# Shaping a nanobody against the ATP synthase delta subunit

The surface covered by this nanobody lay where helices and loops meet on the mitochondrial ATP synthase subunit delta of Schizosaccharomyces pombe. It combined aromatic and aliphatic side chains with charged ones. Every structure and effect on binding described here was predicted by computation, and none was measured.

Target sequence: AQAVQKNEKLVLSMALPYQTIYEKVPVTQVDIPAEDGEMGILKDHVPMIQCLKPGVISVTDESSNKSKYFISGGFAVQQPSNELSITVPEAYKLEDFSSSVANQLLEKHKAEMNSSDEGVAAEAAVRVSVLESLVRALK

Starting nanobody: QLQLVESGGGLVQAGGSLRLSCTASGSTFRMGWFRQGPGKEREFVASIFVNSGRTYYVDSVKGRFTISRDNAKNTLYLQMNSLKSEDTAVYYCAAQEDPLSFGDFHWGKGTRVTVSS

This is the structural model for those sequences.
């Protein structure tokens, strides 16, 4: 087997089914909403596979600029080569959200948590958790 | 319930221009245009985010079509220039009211655009 090539920098690839957001771009750090908790990934992070919850991905580039994306979920794979691959069904930039609309949606879904329809209540609870993360990020 | 009312379709010669309009009855997160040509599946054309004004276009219309929005009137526009016969389709206004309902759009009835040679 060929030896694994190792990049000197953390290299990010991040994509939707129909759009590539990053294609092997050197970055300083990527913060992800992993199922077990929020985590930061830097160069030489141990290899891993993470299931992502809905929440915010933050990408810090080599100029220390941060780009934040609200995602619906997904997967992240860190390879021994320092290549981080993130695949998500959908991602939005935080600037696309109005803080007032995000709070209105939060209140709507909080009310739906009281539904007698257990499916509606469960879905609302997931949406509330996600919206709380979004509202926090928009401050 | 969110309602979308389209207008502006018609018959136009190749190289010509049309402007489509769509008025929404309520608040939206993202609005856009889709089209369905003869014997084809409905395809994405352009979208705009209400808050940021950020736009996205399918490659085949870049430079020819411009999506815009009058936030005060809650009205979406599609300015279509340099029209080609391949642009012939029924154009549908679409709106996403809830960003957490990924891909779940409200749809207008459509407006027909026919581009003749």
């Amino acid at each position: 087997a060929q030896a694994v090539q190792k990049n000197e920098k953390l290299v990010l690839s991040m994509a939707l089914p129909y759009q590539t957001i990053y294609e092997k771009v050197p970055v300083t750090q990527v913060d992800i909403p992993a199922e077990d908790g929020e985590m930061g990934i830097l160069k030489d992070h141990v290899p891993m596979i993470q299931c992502l919850k809905p929440g915010v991905i933050s990408v810090t580039d080599e100029s220390s600029n941060k780009s934040k994306y609200f995602i619906s979920g997904g997967f992240a794979v860190q390879q021994p080569s320092n290549e981080l691959s993130i695949t998500v069904p959908e991602a939005y930039k935080l600037e696309d959200f109005s803080s007032s609309v995000a709070n209105q949606l939060l209140e709507k879904h909080k009310a739906e948590m009281n539904s007698s329809d257990e499916g509606v209540a469960a879905e609302a609870a997931v949406r509330v958790s996600v919206l709380e993360s979004l509202v926090r990020a928009l401050k | 319930q969110l309602q979308l009312v389209e207008s502006g379709g018609g018959l136009v010669q190749a190289g010509g221009s049309l402007r489509l309009s769509c008025t929404a009855s309520g608040s939206t997160f993202r609005m856009g245009w889709f089209r369905q040509g003869p014997g084809k599946e409905r395809e994405f054309v352009a979208s705009i985010f209400v808050n940021s004004g950020r736009t996205y276009y399918v490659d085949s219309v870049k430079g020819r079509f411009t999506i815009s929005r009058d936030n005060a009137k809650n009205t979406l526009y599609l300015q279509m220039n340099s029209l080609k016969s391949e642009d012939t389709a029924v154009y549908y206004c679409a709106a996403q009211e809830d960003p957490l309902s990924f891909g779940d759009f409200h749809w207008g009835k459509g407006t027909r655009v026919t581009v003749s040679s």

Residues are numbered sequentially along each chain, without an antibody numbering scheme. Each candidate was made from, and compared with, the best design so far, called the baseline.

## F49N, P99F and S101D

Combining F49N in the binder's CDR2 loop with P99F and S101D in CDR3 was expected to enhance affinity. Asn49 exchanged packing against target Tyr92 and Asp96 for a hydrogen bond to Asp96. Where proline had touched target Phe97 and Leu105, the larger Phe99 reached Tyr92, Phe97, Leu131 and Leu134, a hydrophobic group suited to an aromatic ring. Asp101 formed a salt bridge with target Arg127, which serine had only grazed. The pose also shifted, and no single change could be credited. All three entered the baseline.

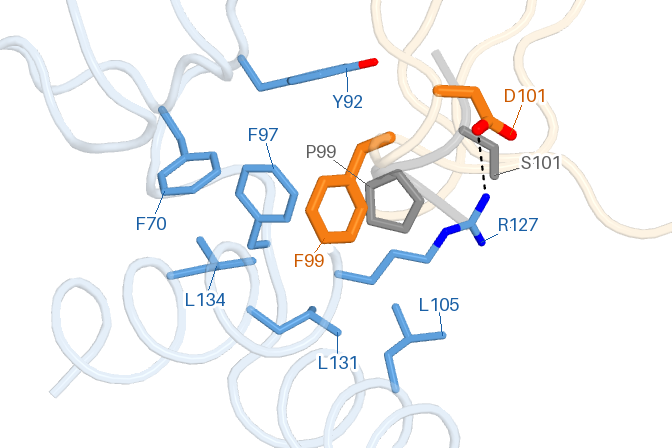
P99F and S101D near target Tyr92, Phe97, Arg127 and Leu131, with old side chains gray, new ones orange and target residues blue. Dashes in these pictures mark polar contacts in a single prediction; the description keeps to bonds found in a majority of the models.

## R30I and R54H

R30I in CDR1 and R54H in CDR2 left predicted affinity about the same. Ile30 still lay against target Tyr92 but lost arginine's polar links to Tyr18, Glu90 and Ala91. His54 replaced salt bridges to target Glu95 and Asp96 with a hydrogen bond to Asp96. Reduced repulsion from target Lys93 may have offset these losses. Neither change was kept.

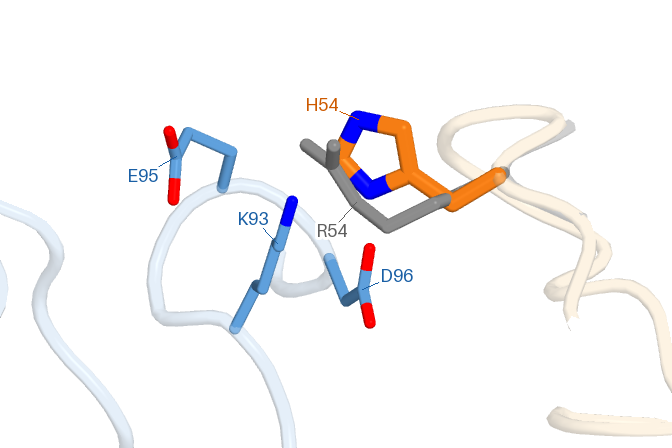
R54H beside target Lys93, Glu95 and Asp96.

## L100Q

With L100Q in CDR3, the candidate was predicted to bind far more weakly. Leu100 had nestled against target Arg127, Val130 and Leu131, whereas the glutamine variant could not be placed reliably. A polar amide probably suited this largely nonpolar patch poorly, and leucine stayed.

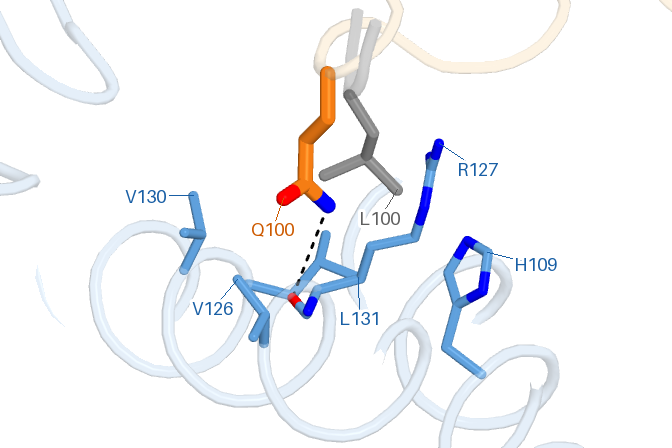
L100Q with target Arg127, Val130 and Leu131.

## R30K and N51G

The pairing of R30K with N51G in CDR2 was computed to be favorable. Lys30 preserved the hydrogen bond to target Tyr18 and the salt bridge to Glu90, while giving up arginine's contacts with Ala91 and Tyr92. Asn51 had only brushed target Asp96, and glycine made no lasting contact. Glycine may have eased the loop's turn, but the two effects were not separated. Both changes were carried forward.

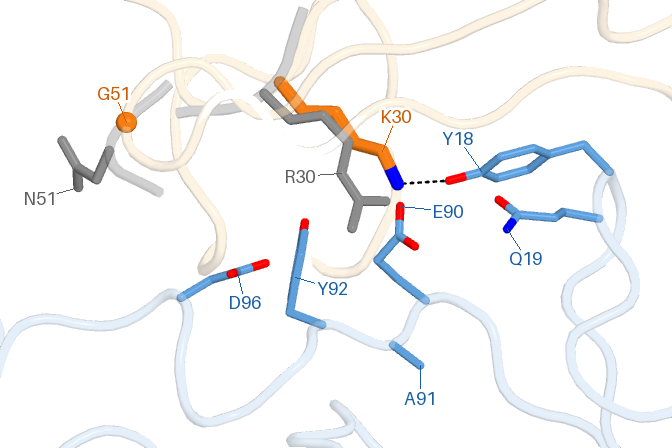
R30K and N51G with target Tyr18, Glu90, Tyr92 and Asp96.

## F105L

F105L, late in CDR3, was expected to reduce affinity sharply. Binder Phe105 had rested against target Tyr18, and with leucine no dependable pose emerged. The ring may have been needed for aromatic packing or to support its own loop. It was retained.

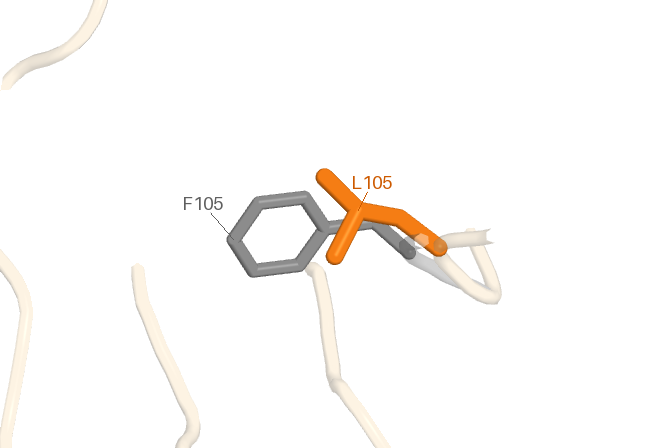
F105L, with the old binder laid onto the new pose and no target residue near enough to draw.

## F99P

Restoring proline through F99P was computed to be roughly neutral. Pro99 kept contact with target Tyr92, Phe97 and Leu105 but fell short of Leu131 and Leu134. Its rigidity may have compensated for the smaller surface, and the result cautioned against crediting Phe99 alone for the earlier gain. The baseline kept phenylalanine.

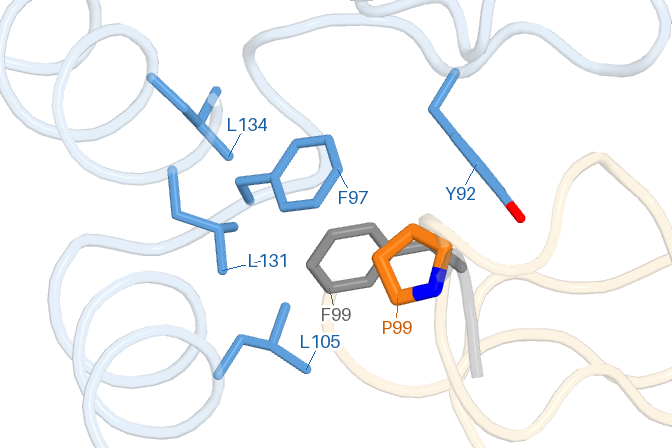
F99P among target Tyr92, Phe97, Leu105, Leu131 and Leu134.

## F102Q

The CDR3 change F102Q made little difference to expected affinity. Phe102 had leaned on target Ser72, while glutamine only skimmed Ser72, Pro89 and Glu90. An aromatic ring apparently added little at this rather polar spot. The change was not adopted.

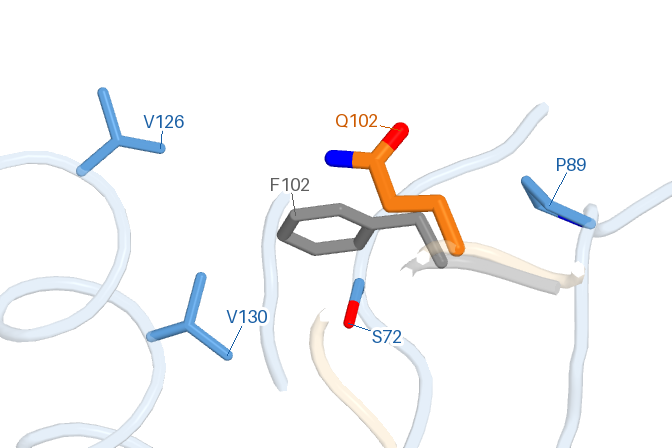
F102Q near target Ser72 and Pro89.

## K30R and F99P

Together, the reversions K30R and F99P were computed to be strongly unfavorable. Lys30 had bonded to target Tyr18 and Glu90, and Phe99 had covered the hydrophobic patch, but the new contacts could not be assigned with confidence. Since F99P alone had been tolerated, the cost presumably came from arginine or from the combination. The baseline stood.

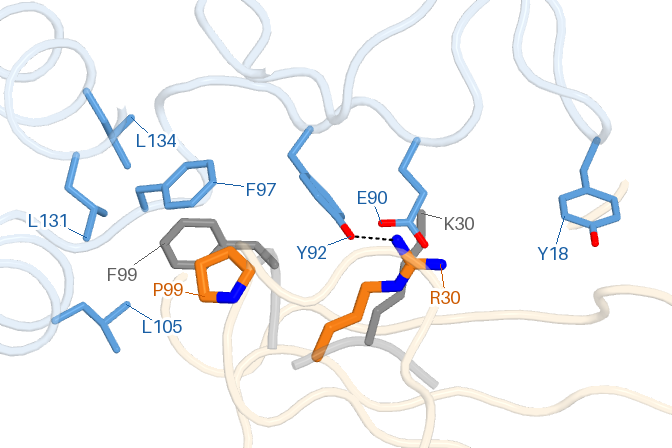
K30R and F99P with target Tyr18, Glu90, Tyr92 and Phe97.

## F29M, Q96Y and F105V

A candidate carrying F29M in CDR1 with Q96Y and F105V in CDR3 was predicted to bind much more weakly. It gave up the Phe29 ring against target Tyr92 and Phe97, the Gln96 amide bonded to target Glu90 and Tyr92, and the Phe105 ring against target Tyr18. Its pose was uncertain, and it was discarded. Judging from F105L, losing that last ring might have been enough.

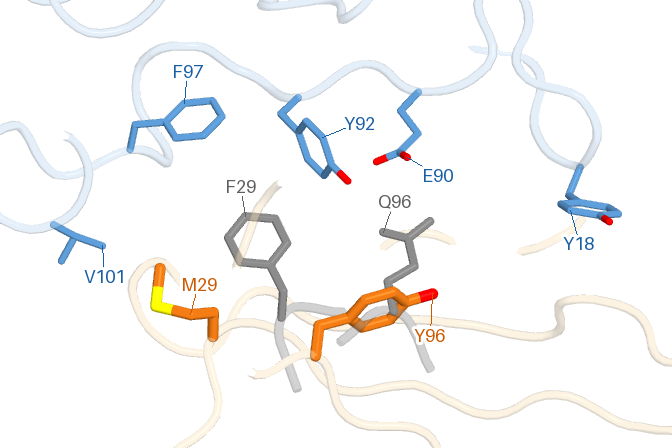
F29M and Q96Y near target Glu90, Tyr92 and Phe97.

## F99Y

Adding a hydroxyl through F99Y was expected to reduce affinity. Tyr99 hydrogen-bonded to the backbone of target Ser98 and met Val101 and Ala102, but left Tyr92 and Leu131. Binder Asp98 and Asp101 also lost their salt bridges to target Arg127. Satisfying the hydroxyl may have drawn the ring from a better seat, so Phe99 remained.

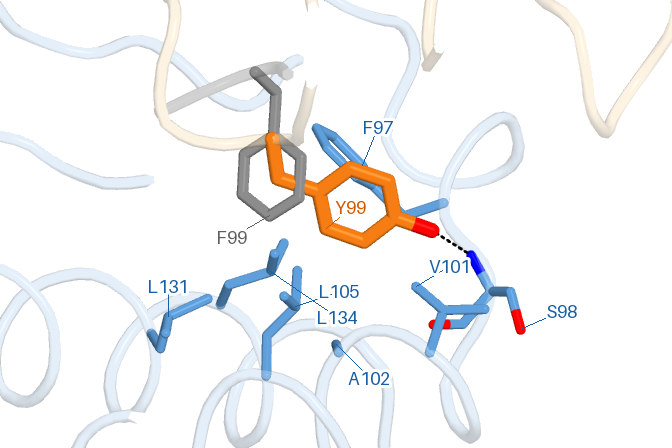
F99Y with target Phe97, Ser98, Val101 and Ala102.

## R54I and F99G

Predicted affinity fell steeply with R54I and F99G. Arg54 had paired with target Glu95 and Asp96, which isoleucine could not do, and glycine left no side chain for the patch beneath Phe99. Either loss could have mattered. The candidate had no trustworthy pose and was dropped.

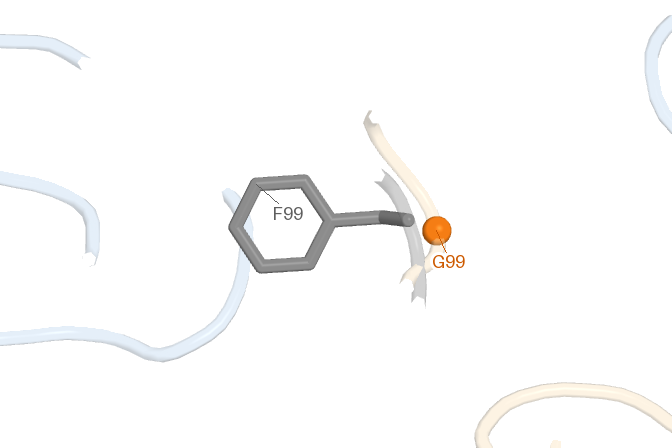
F99G, with the old binder superimposed on the new pose and no target residue within drawing range.

## F29W, S52H and L100V

The combination of F29W, S52H and L100V, spanning all three CDRs, was computed to be highly unfavorable. Trp29 and His52 kept their predecessors' packing partners and added hydrogen bonds to target Tyr92 and the Asp96 backbone, respectively. The shorter Val100 touched target His109 but lost Val130, and the salt bridge from binder Asp98 moved from target Arg127 to Lys108. Extra hydrogen bonds apparently could not repay disturbed packing. None of the changes was kept.

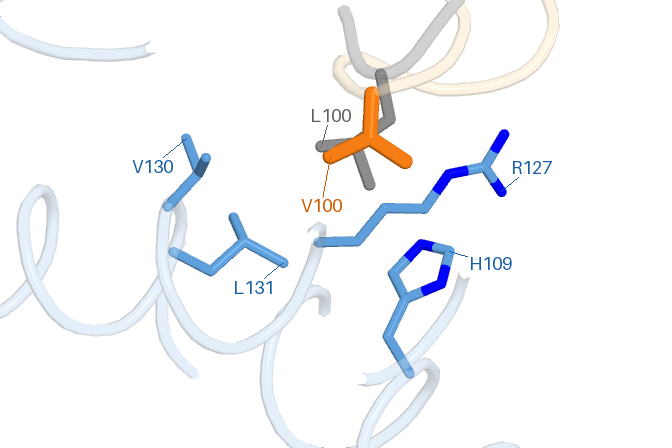
L100V among target His109, Arg127, Val130 and Leu131.

## F29M and F99N

F29M with F99N was expected to reduce affinity greatly. Both original rings had pressed against target Tyr92 and Phe97, and without them no reliable arrangement was found. Flexible methionine and polar asparagine probably matched this aromatic surface poorly. The baseline was unchanged.

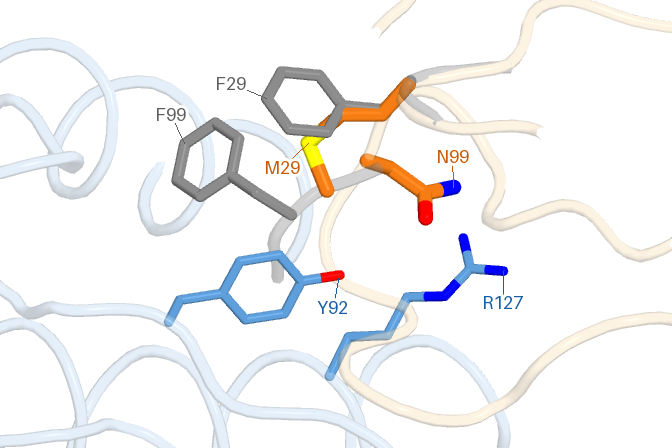
F29M and F99N with target Tyr92 and Arg127, the old binder laid onto the new pose.

## Y56Q, F99Y and L100W

With Y56Q just beyond CDR2, plus F99Y and L100W, the nanobody was predicted to bind more weakly. Gln56 kept tyrosine's contact with target Gln19 and added a hydrogen bond. Tyr99 again turned toward target Ser98, while bulky Trp100 traded target Val130 and Leu131 for His109. Both salt bridges to target Arg127 disappeared. The result resembled F99Y alone, leaving the other effects unclear, and the candidate was set aside.

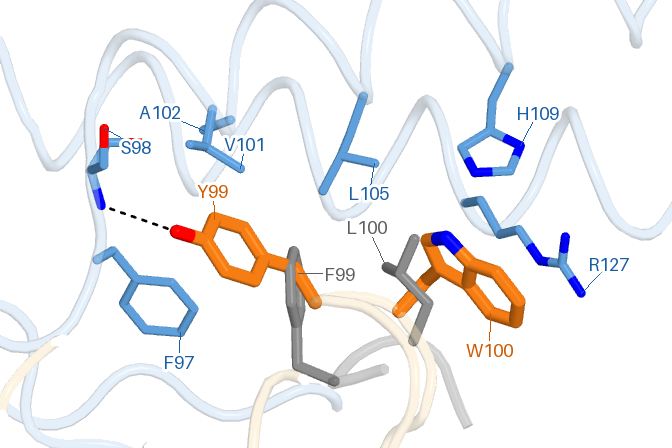
F99Y and L100W near target Phe97, Ser98, His109 and Arg127.

## D104E

Lengthening an acidic CDR3 side chain through D104E was expected to enhance affinity. Neither residue touched the target steadily, so the contacts did not explain the gain. Glu104 joined the baseline.

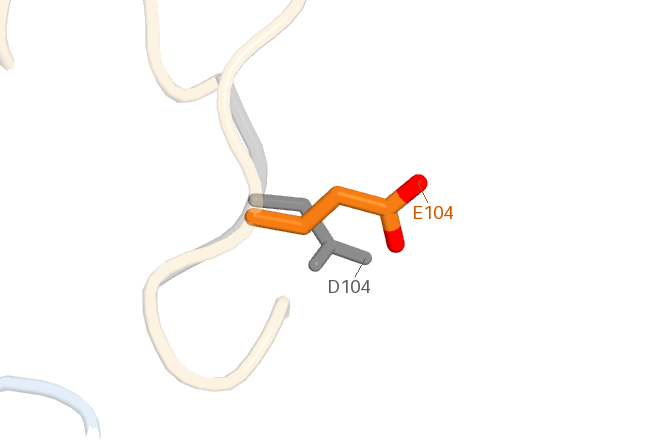
D104E, with no target residue close enough to show.

## K30M, N49K and S52V

Much weaker binding was predicted for K30M, N49K and S52V together. Methionine could not reproduce the polar bonds from Lys30 to target Tyr18 and Glu90. Binder Asn49 and Ser52 had both met target Asp96, and their larger replacements may have crowded it despite lysine's complementary charge. With the pose unresolved, the cause remained uncertain. All three changes were rejected.

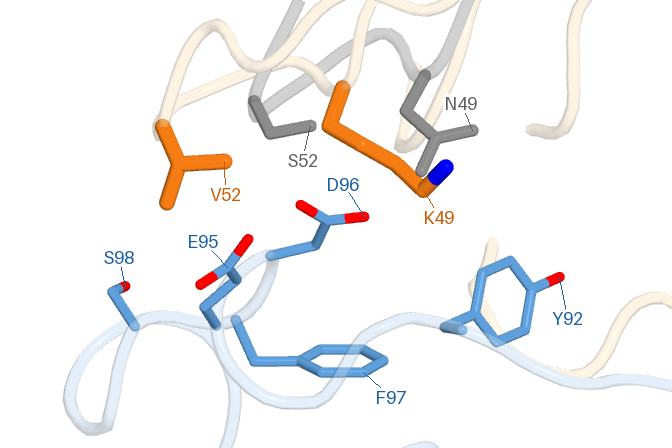
N49K and S52V beside target Tyr92, Glu95 and Asp96.

## D101S and E104Y

D101S and E104Y had essentially no effect on computed affinity. Neither CDR3 position held a steady target contact before or after, as the earlier salt bridge from Asp101 was already absent in this baseline. The two acidic residues stayed.

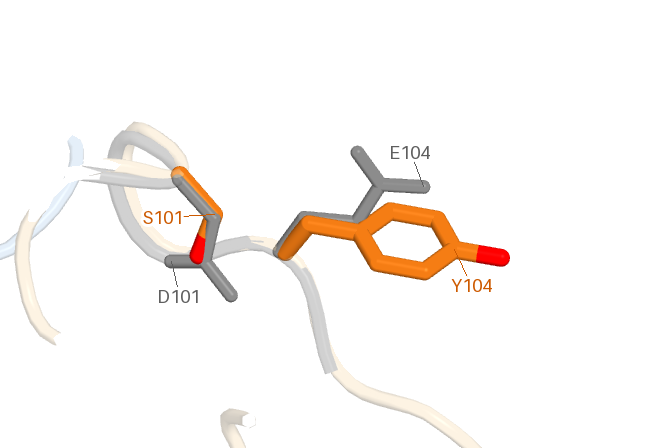
D101S and E104Y, with no target residue near enough to appear.

## N49Y, Q96H and F99M

The set N49Y, Q96H and F99M was computed to be very unfavorable. Tyr49 replaced the hydrogen bond to target Asp96 with one to the Ala91 backbone and lay against Tyr92 and Asp96. His96 preserved the bonds to target Glu90 and Tyr92, and Met99 lost only target Leu105. These modest differences did not readily explain so large a penalty. The baseline was retained.

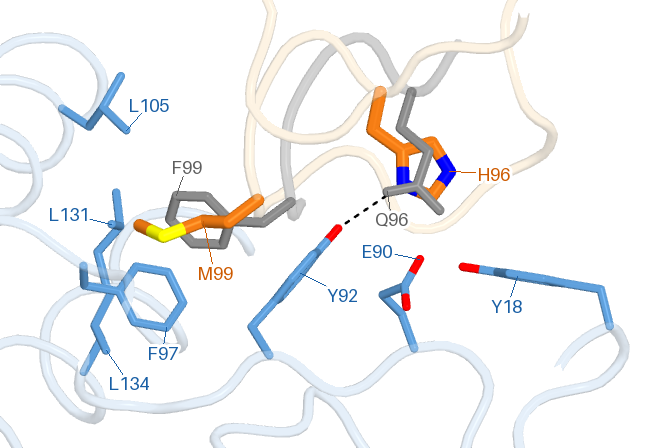
Q96H and F99M with target Glu90, Tyr92, Phe97 and Leu131.

## The design with R30K, F49N, N51G, P99F, S101D and D104E

The best design carried these six changes and was predicted to bind far more tightly than the starting nanobody, although confidence in its modelled interface was only moderate.

Final sequence: QLQLVESGGGLVQAGGSLRLSCTASGSTFKMGWFRQGPGKEREFVASINVGSGRTYYVDSVKGRFTISRDNAKNTLYLQMNSLKSEDTAVYYCAAQEDFLDFGEFHWGKGTRVTVSS

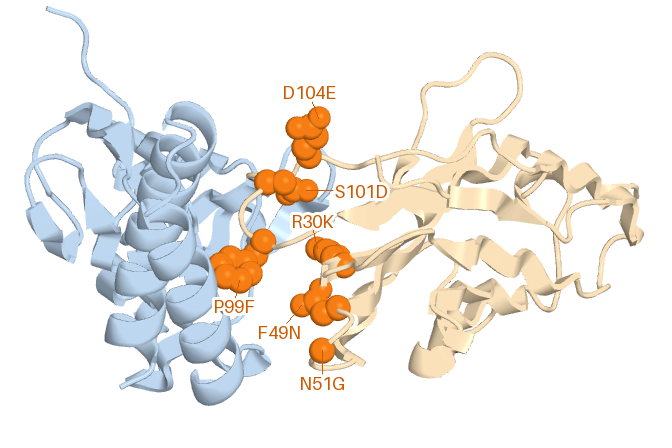
The whole final complex, with the target pale blue, the binder pale orange and side chains that differ from the start as orange spheres.

## What this target wants from a binder

The predictions favored a hydrophobic center, with binder Phe29 and Phe99 against target Tyr92 and Phe97, binder Leu100 against target Val130 and Leu131, and binder Phe105 against target Tyr18. The evidence was clearest for Leu100 and Phe105, where single changes were very costly. Position 99 tolerated proline as a lone change but fared worse with tyrosine, while Phe29 was varied only in combinations.

Around this center, the favored design offered matching polar groups: Lys30 and Gln96 toward target Glu90, Asn49 and Arg54 toward target Asp96, and Asp98 toward target Arg127. It also carried Gly51 and Glu104, neither with a steady contact. Binder positions 101, 102 and 104 allowed some variation, and the charges at 30 and 54 could be replaced together. The predictions argued against placing polar groups in the hydrophobic center, removing the ring at binder position 105, or trading close packing for additional hydrogen bonds.